User: The target is an HSP20 family protein from Planifilum: MESGFPWRKWVQLADRFLGEDFWSDLEKEVPDSVPKVDVYHTRSEVIVLVDLPGMEDLSRLQLRTDGQHLMIKGNIPSRYDRLDVSVAERPKGEFHRSIPLGAWVTRHQARARYRRGVLEVRLPKVSAPKTAPIRVREG

The starting binder is this nanobody: EVQLVESGGGLVQAGGSLRLSCVASGIPLSFYNLAWYRQPPGNERDWVATIFAATTDYADSVKGRFTVSRDNAKNTLYLQMNSLEPEDTATYYCWDQFNDIWGQGTLVTVSS

Predicted complex (target, then binder):
Amino acid sequence: MESGFPWRKWVQLADRFLGEDFWSDLEKEVPDSVPKVDVYHTRSEVIVLVDLPGMEDLSRLQLRTDGQHLMIKGNIPSRYDRLDVSVAERPKGEFHRSIPLGAWVTRHQARARYRRGVLEVRLPKVSAPKTAPIRVREG
Amino acid sequence: EVQLVESGGGLVQAGGSLRLSCVASGIPLSFYNLAWYRQPPGNERDWVATIFAATTDYADSVKGRFTVSRDNAKNTLYLQMNSLEPEDTATYYCWDQFNDIWGQGTLVTVSS
Repeated sequence: MESGFPWRKWVQLADRFLGEDFWSDLEKEVPDSVPKVDVYHTRSEVIVLVDLPGMEDLSRLQLRTDGQHLMIKGNIPSRYDRLDVSVAERPKGEFHRSIPLGAWVTRHQARARYRRGVLEVRLPKVSAPKTAPIRVREG
Repeated sequence: EVQLVESGGGLVQAGGSLRLSCVASGIPLSFYNLAWYRQPPGNERDWVATIFAATTDYADSVKGRFTVSRDNAKNTLYLQMNSLEPEDTATYYCWDQFNDIWGQGTLVTVSS
């Protein structure tokens, strides 16, 4: 009696319990991570480069930030779905990534441009979200 | 030559609606993030909304009332403004941040 088990929900639940290290090891063993990214820092900005070759229609691409991560969601189209394949290493299909930025950024001043197969996102750095200052008393 | 031209502003009573347009030439809007900003009289420009691809984002003060959209065939960005309040009175601009190109603006006046 094995039908109907919601494996996707189970994987999501295991991720919350087992933590990032578990899933990082699985990703190394299942090379369908999508898409490949680099994150660079200048004094004033975080720059994210995302390999998205062959995108002619960006209507399904979503970019969001919570101030510390860049969330990217979309679909990489497949050109020859019905042909036999002998080596299949290129990523295809739906993807979603949450990319830690290593700095606090402003969400509404982000710049994004897609050119020559690369998505470039620039996010200006800001101070951490404001909290009421707590004066430290020595004594 | 890159140009952004806003239109659709005017006088409207509180609670009313307007749709602003920003027609672009010289850039393909589908591949760039674009933003709506507004400048209330005597104040600095404030961010209103941003669109890139399928992603939209809004300032808290307009969320739920304003909708940004795009028509790629006409290379035109839209801002649908509903439930307008007197505090929405401003000159509205569209902005291409990568090329640092602003439109000339369109004035929206919301009367009480």

Advisor: All structures and binding outcomes here are computational predictions, and none comes from an experiment.

User: Numbering each chain sequentially, the binder's S30 in CDR1 only grazes target L58. Does S30->G strengthen binding?

Advisor: Yes, predicted binding is much stronger, and this becomes the baseline. G30 still only grazes L58, but binder F31 gains contact with target E56 and D57, and binder F52 with L58. Glycine's flexibility and lack of a side chain may let CDR1 settle against this target loop.

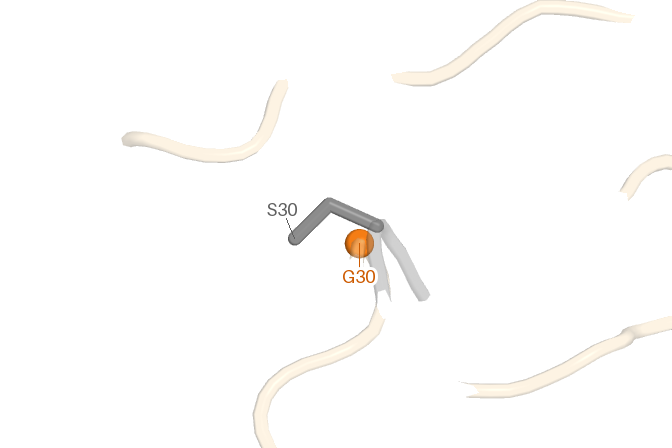
S30->G, with no target residue near enough to draw; close-ups show old side chains in gray, new ones in orange and target residues in blue. Only one of the repeated predictions is pictured each time, with dashes for its possible hydrogen bonds; only those that persist from model to model count as bonds in the text.

User: Binder Y32 rests against target R113, and F52 in CDR2 against L58, L63, A112 and L119. Would Y32->K + F52->Y be preferred over the baseline?

Advisor: No, the baseline is predicted to bind far better. The variant has no reliable placement on the target. Lysine could repel R113, and tyrosine could push a hydroxyl into a hydrophobic patch, but the two effects can't be separated.

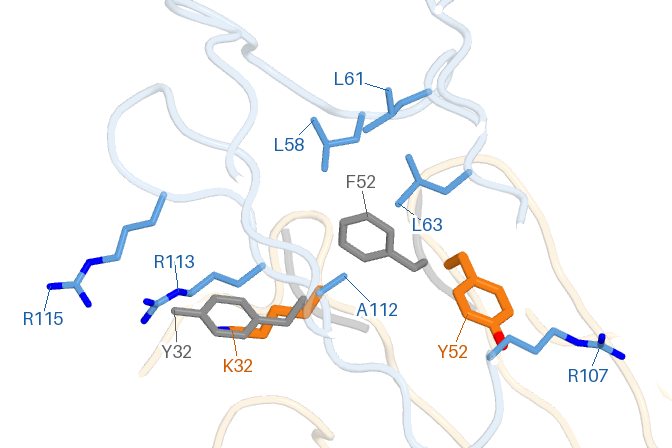
Y32->K + F52->Y overlaid on the baseline's pose, with target L58, L63, A112 and R113.

User: In CDR3, binder F98 lies against target R111, A112, R113 and E120. Is binding gained or reduced with F98->T?

Advisor: Sharply reduced in the prediction, with no dependable bound structure. Threonine is probably too small to cover the long arginine and glutamate side chains as a flat ring does.

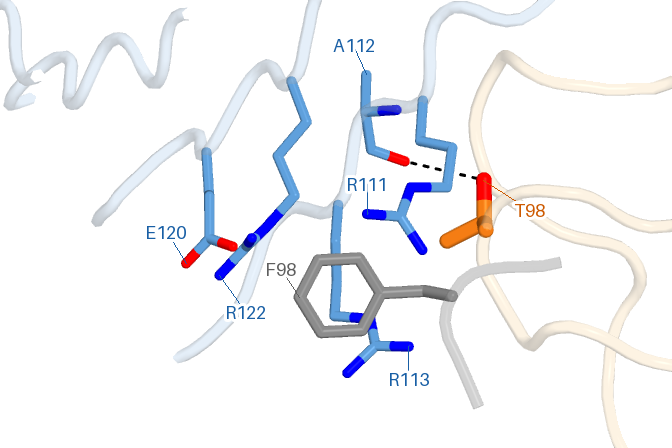
F98->T with target R111, A112, R113 and E120.

User: Binder A53 in CDR2 touches target L58 and L61. Sort A53->G into stronger binder, weaker binder or no change.

Advisor: Stronger binder, as modelled, and it is carried forward. G53 hardly reaches either leucine, but neighboring F52 now meets L61. Removing the methyl group seems to let the larger ring fit more closely.

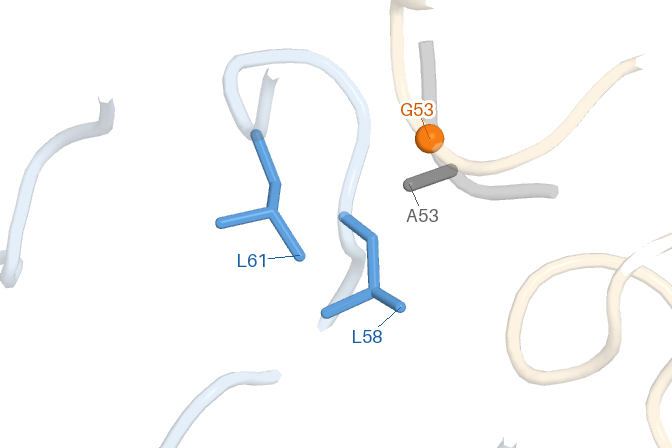
A53->G with target L58 and L61.

User: Binder Y32 contacts target R113, while Q97 in CDR3 hydrogen-bonds to the backbone of target A110. How does binding shift, if at all, with Y32->L + Q97->Y?

Advisor: It is predicted to shift far downward, and the binding position becomes uncertain. Leucine removes the ring beside R113, and tyrosine may be unable to reproduce glutamine's hydrogen bond. Either could be responsible.

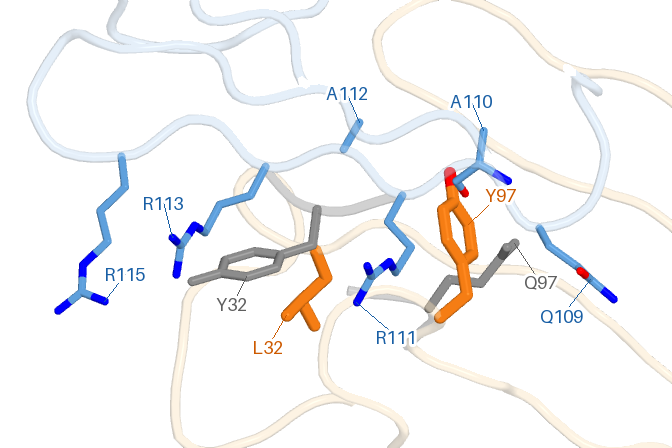
Y32->L + Q97->Y overlaid on the baseline's pose, with target A110, R111 and R113.

User: Binder G30 just brushes target L58. Gain, loss or no change from G30->L?

Advisor: A large predicted loss. L30 does pack against L58, and binder D57 picks up packing with target R107, but binder F31 loses target E56 and D57. Those contacts arrived with glycine, which suggests that a side chain at 30 hinders F31's fit.

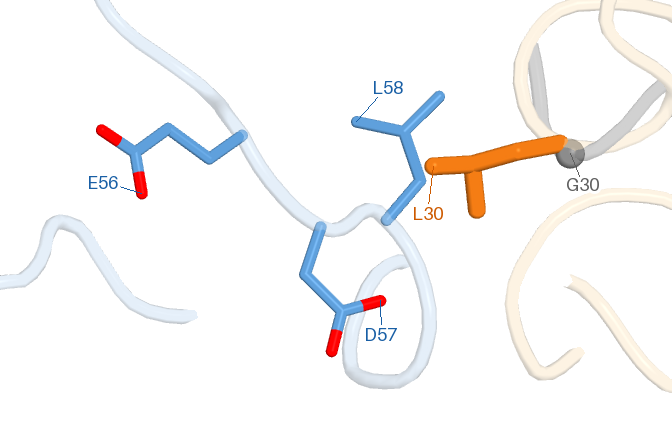
G30->L with target E56, D57 and L58.

User: Binder F31 sits against target E56, D57, L58 and Y114, and hydrogen-bonds to Y114 backbone to backbone. Does F31->Y strengthen binding?

Advisor: No, computed binding gets weaker. Y31 keeps the backbone pairing and adds a hydrogen bond to the E56 backbone, but loses contact with target D57. The new bond may not repay the cost of accommodating a hydroxyl and stripping away its water.

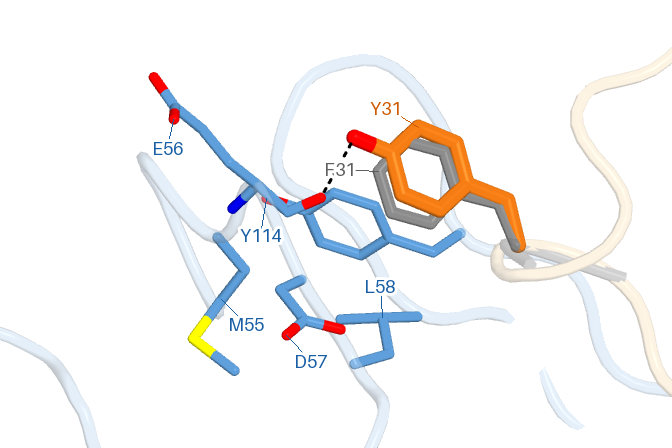
F31->Y with target E56, D57, L58 and Y114.

User: F31 has those same contacts, and binder N33 touches target R111 and A112, hydrogen-bonding to the backbones of A110 and A112. Would F31->L + N33->T be preferred over the baseline?

Advisor: No, the baseline is expected to bind better. L31 holds L58 and Y114 but lets go of E56 and D57. T33 keeps R111 and the bonds to A112, losing the A110 bond and A112 packing. Elsewhere, binder T55 packs against target L63 and binder D57 hydrogen-bonds to H108. Leucine's shorter reach is a plausible cause, though this round doesn't isolate it.

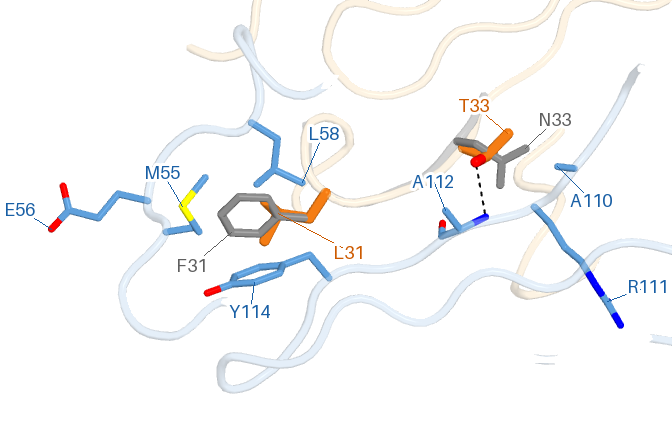
F31->L + N33->T with target E56, L58, A110, A112 and Y114.

User: Binder G53 lightly touches target L58 and L61, and Q97 bonds to the A110 backbone. Is binding gained or reduced with G53->R + Q97->P?

Advisor: Greatly reduced, by prediction, and no trustworthy complex emerges. Arginine would crowd a charge among leucines, while proline removes glutamine's amide and constrains CDR3. Either or both could matter.

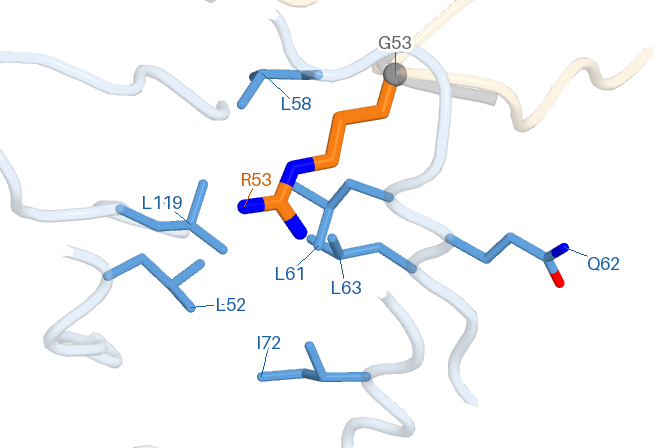
G53->R overlaid on the baseline's pose, with target L58, L61 and L63.

User: Binder F98 covers target R111, A112, R113 and E120. Which bin does F98->W belong in: stronger, weaker or unchanged?

Advisor: It is a stronger predicted binder and becomes the baseline. W98 keeps those contacts and also reaches target R122. Together with the threonine result, this suggests that a broad aromatic face suits the arginine-rich surface, through packing and perhaps cation-pi attraction.

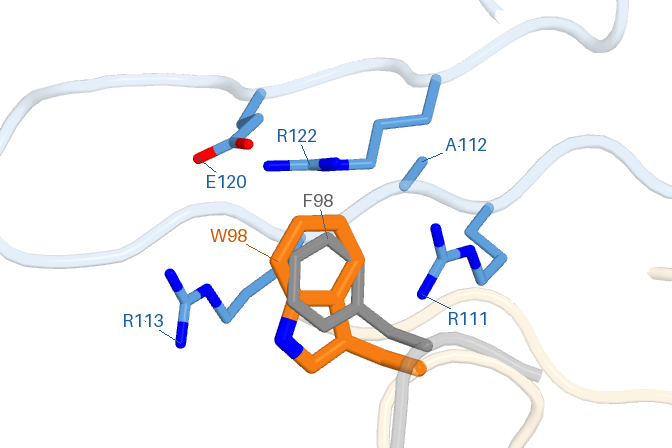
F98->W with target R111, A112, R113, E120 and R122.

User: Binder T55 in CDR2 hydrogen-bonds to the backbone of target L63. Can you tell me how binding shifts with T55->S?

Advisor: It doesn't shift appreciably in the model, so T55 stays. Serine makes the same bond, and binder Q97 gains contact with target R111. The shared hydroxyl appears to do the work, with threonine's methyl adding little.

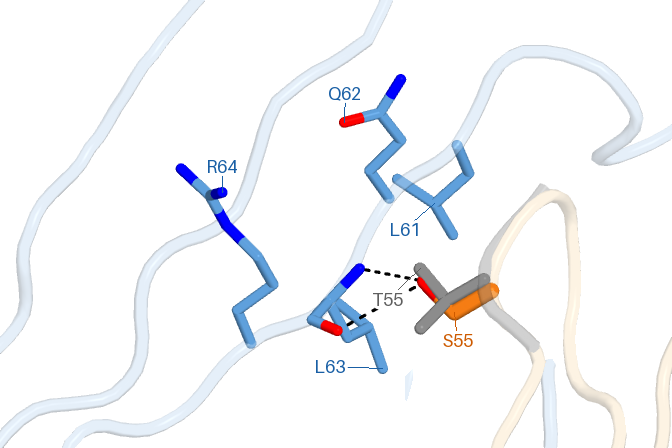
T55->S with target L61, Q62, L63 and R64.

User: Binder Y32 meets target R113, and W98 spans R111, A112, R113, E120 and R122. Gain, loss or no change from Y32->W + W98->E?

Advisor: A heavy predicted loss, with no convincing bound arrangement. Glutamate might seem suited to arginines, but it gives up the aromatic face and could repel E120. Tryptophan may also be too bulky at 32, so the cause stays open.

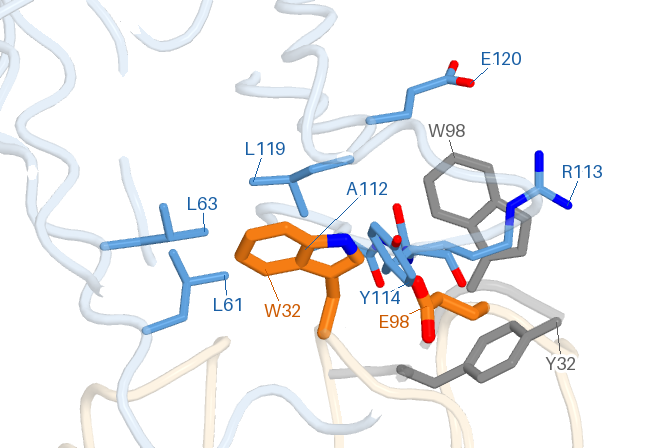
Y32->W + W98->E overlaid on the baseline's pose, with target A112, R113 and E120.

User: Binder Y32 leans on target R113. Does Y32->H alone strengthen binding?

Advisor: No, modelled binding gets much weaker. H32 still touches R113, and binder D57 gains packing with target R107, so the contacts don't explain the drop. Tyrosine's particular ring may partner arginine better or help shape CDR1.

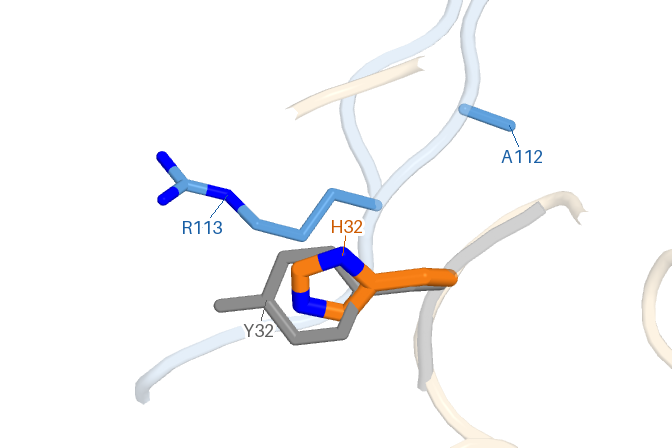
Y32->H with target A112 and R113.

User: Binder N33 touches target R111 and A112 and bonds to the A110 and A112 backbones, while D100 in CDR3 has no consistent target contact. Would N33->T + D100->R be preferred over the baseline?

Advisor: Yes, it is predicted to bind better, and both mutations are kept. T33 retains R111 and the bonds to A112 but gives up the A110 bond and A112 packing. R100 sits near the like-charged target R111, and binder D57 gains packing with R107. These contacts hardly account for the gain, and neither mutation appears alone. N33->T also features in the weaker pair with F31->L, so its own effect is unresolved.

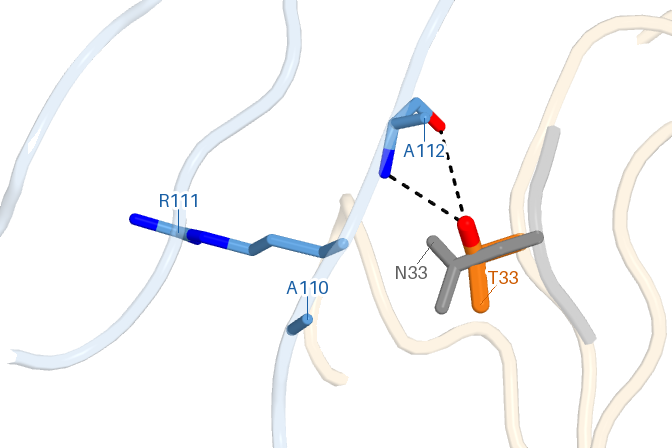
N33->T with target A110, R111 and A112.

User: Binder Y32 contacts target R113, and G53 skims L58 and L61. Is binding gained or reduced with Y32->A + G53->S?

Advisor: Predicted binding is much reduced, and the binder can't be placed with confidence. Alanine removes the ring at 32, and serine refills space that F52 seems to benefit from. Their contributions can't be told apart.

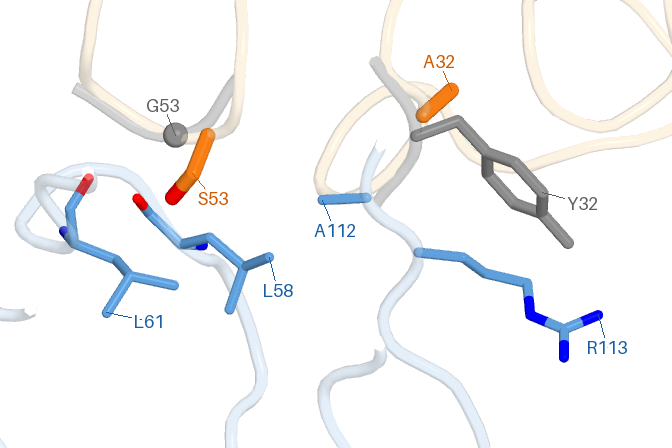
Y32->A + G53->S overlaid on the baseline's pose, with target L58, L61, A112 and R113.

User: Which design is best overall, and what does this target want from a binder?

Advisor: The best carries S30->G + N33->T + A53->G + F98->W + D100->R. It has a confidently modelled interface and is predicted to bind far better than the start: EVQLVESGGGLVQAGGSLRLSCVASGIPLGFYTLAWYRQPPGNERDWVATIFGATTDYADSVKGRFTVSRDNAKNTLYLQMNSLEPEDTATYYCWDQWNRIWGQGTLVTVSS

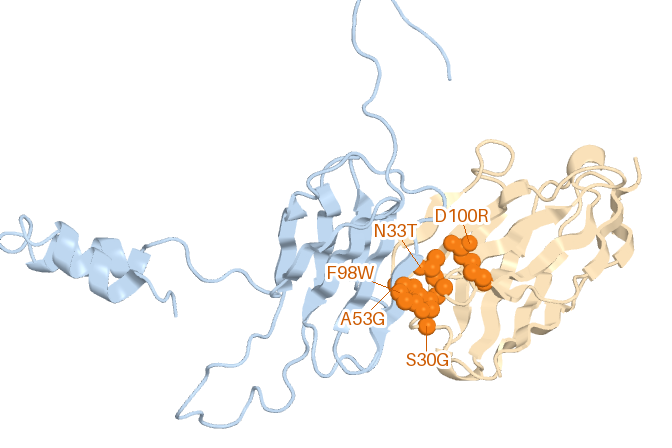
The whole final complex, with the target in pale blue, the binder in pale orange and side chains that differ from the start as orange spheres.

The predictions favor aromatic side chains on a framework of backbone hydrogen bonds. Binder F31 fits against target E56, D57, L58 and Y114, and F52 covers the hydrophobic L58, L61, L63, A112 and L119. Tyrosine at 32 and tryptophan at 98 suit the arginine-rich strand around R113. Glycine is favored at 30 and 53, apparently giving the neighboring phenylalanines room.

Binder positions 31, 33 and 54 pair with the backbones of target Y114, A112 and L61. Threonine or serine at 55 supplies a hydroxyl for L63, Q97 bonds to A110, and binder D57 forms a salt bridge with target R107. T33 and R100 are supported only as a pair.

The predictions argue against leucine at 30, tyrosine at 31, histidine at 32 and threonine at 98. Every variant replacing Y32, F52 or Q97 fares much worse, although only Y32 is ever changed alone. An extra contact or hydrogen bond is not favored when it appears to disturb the fit of an aromatic ring.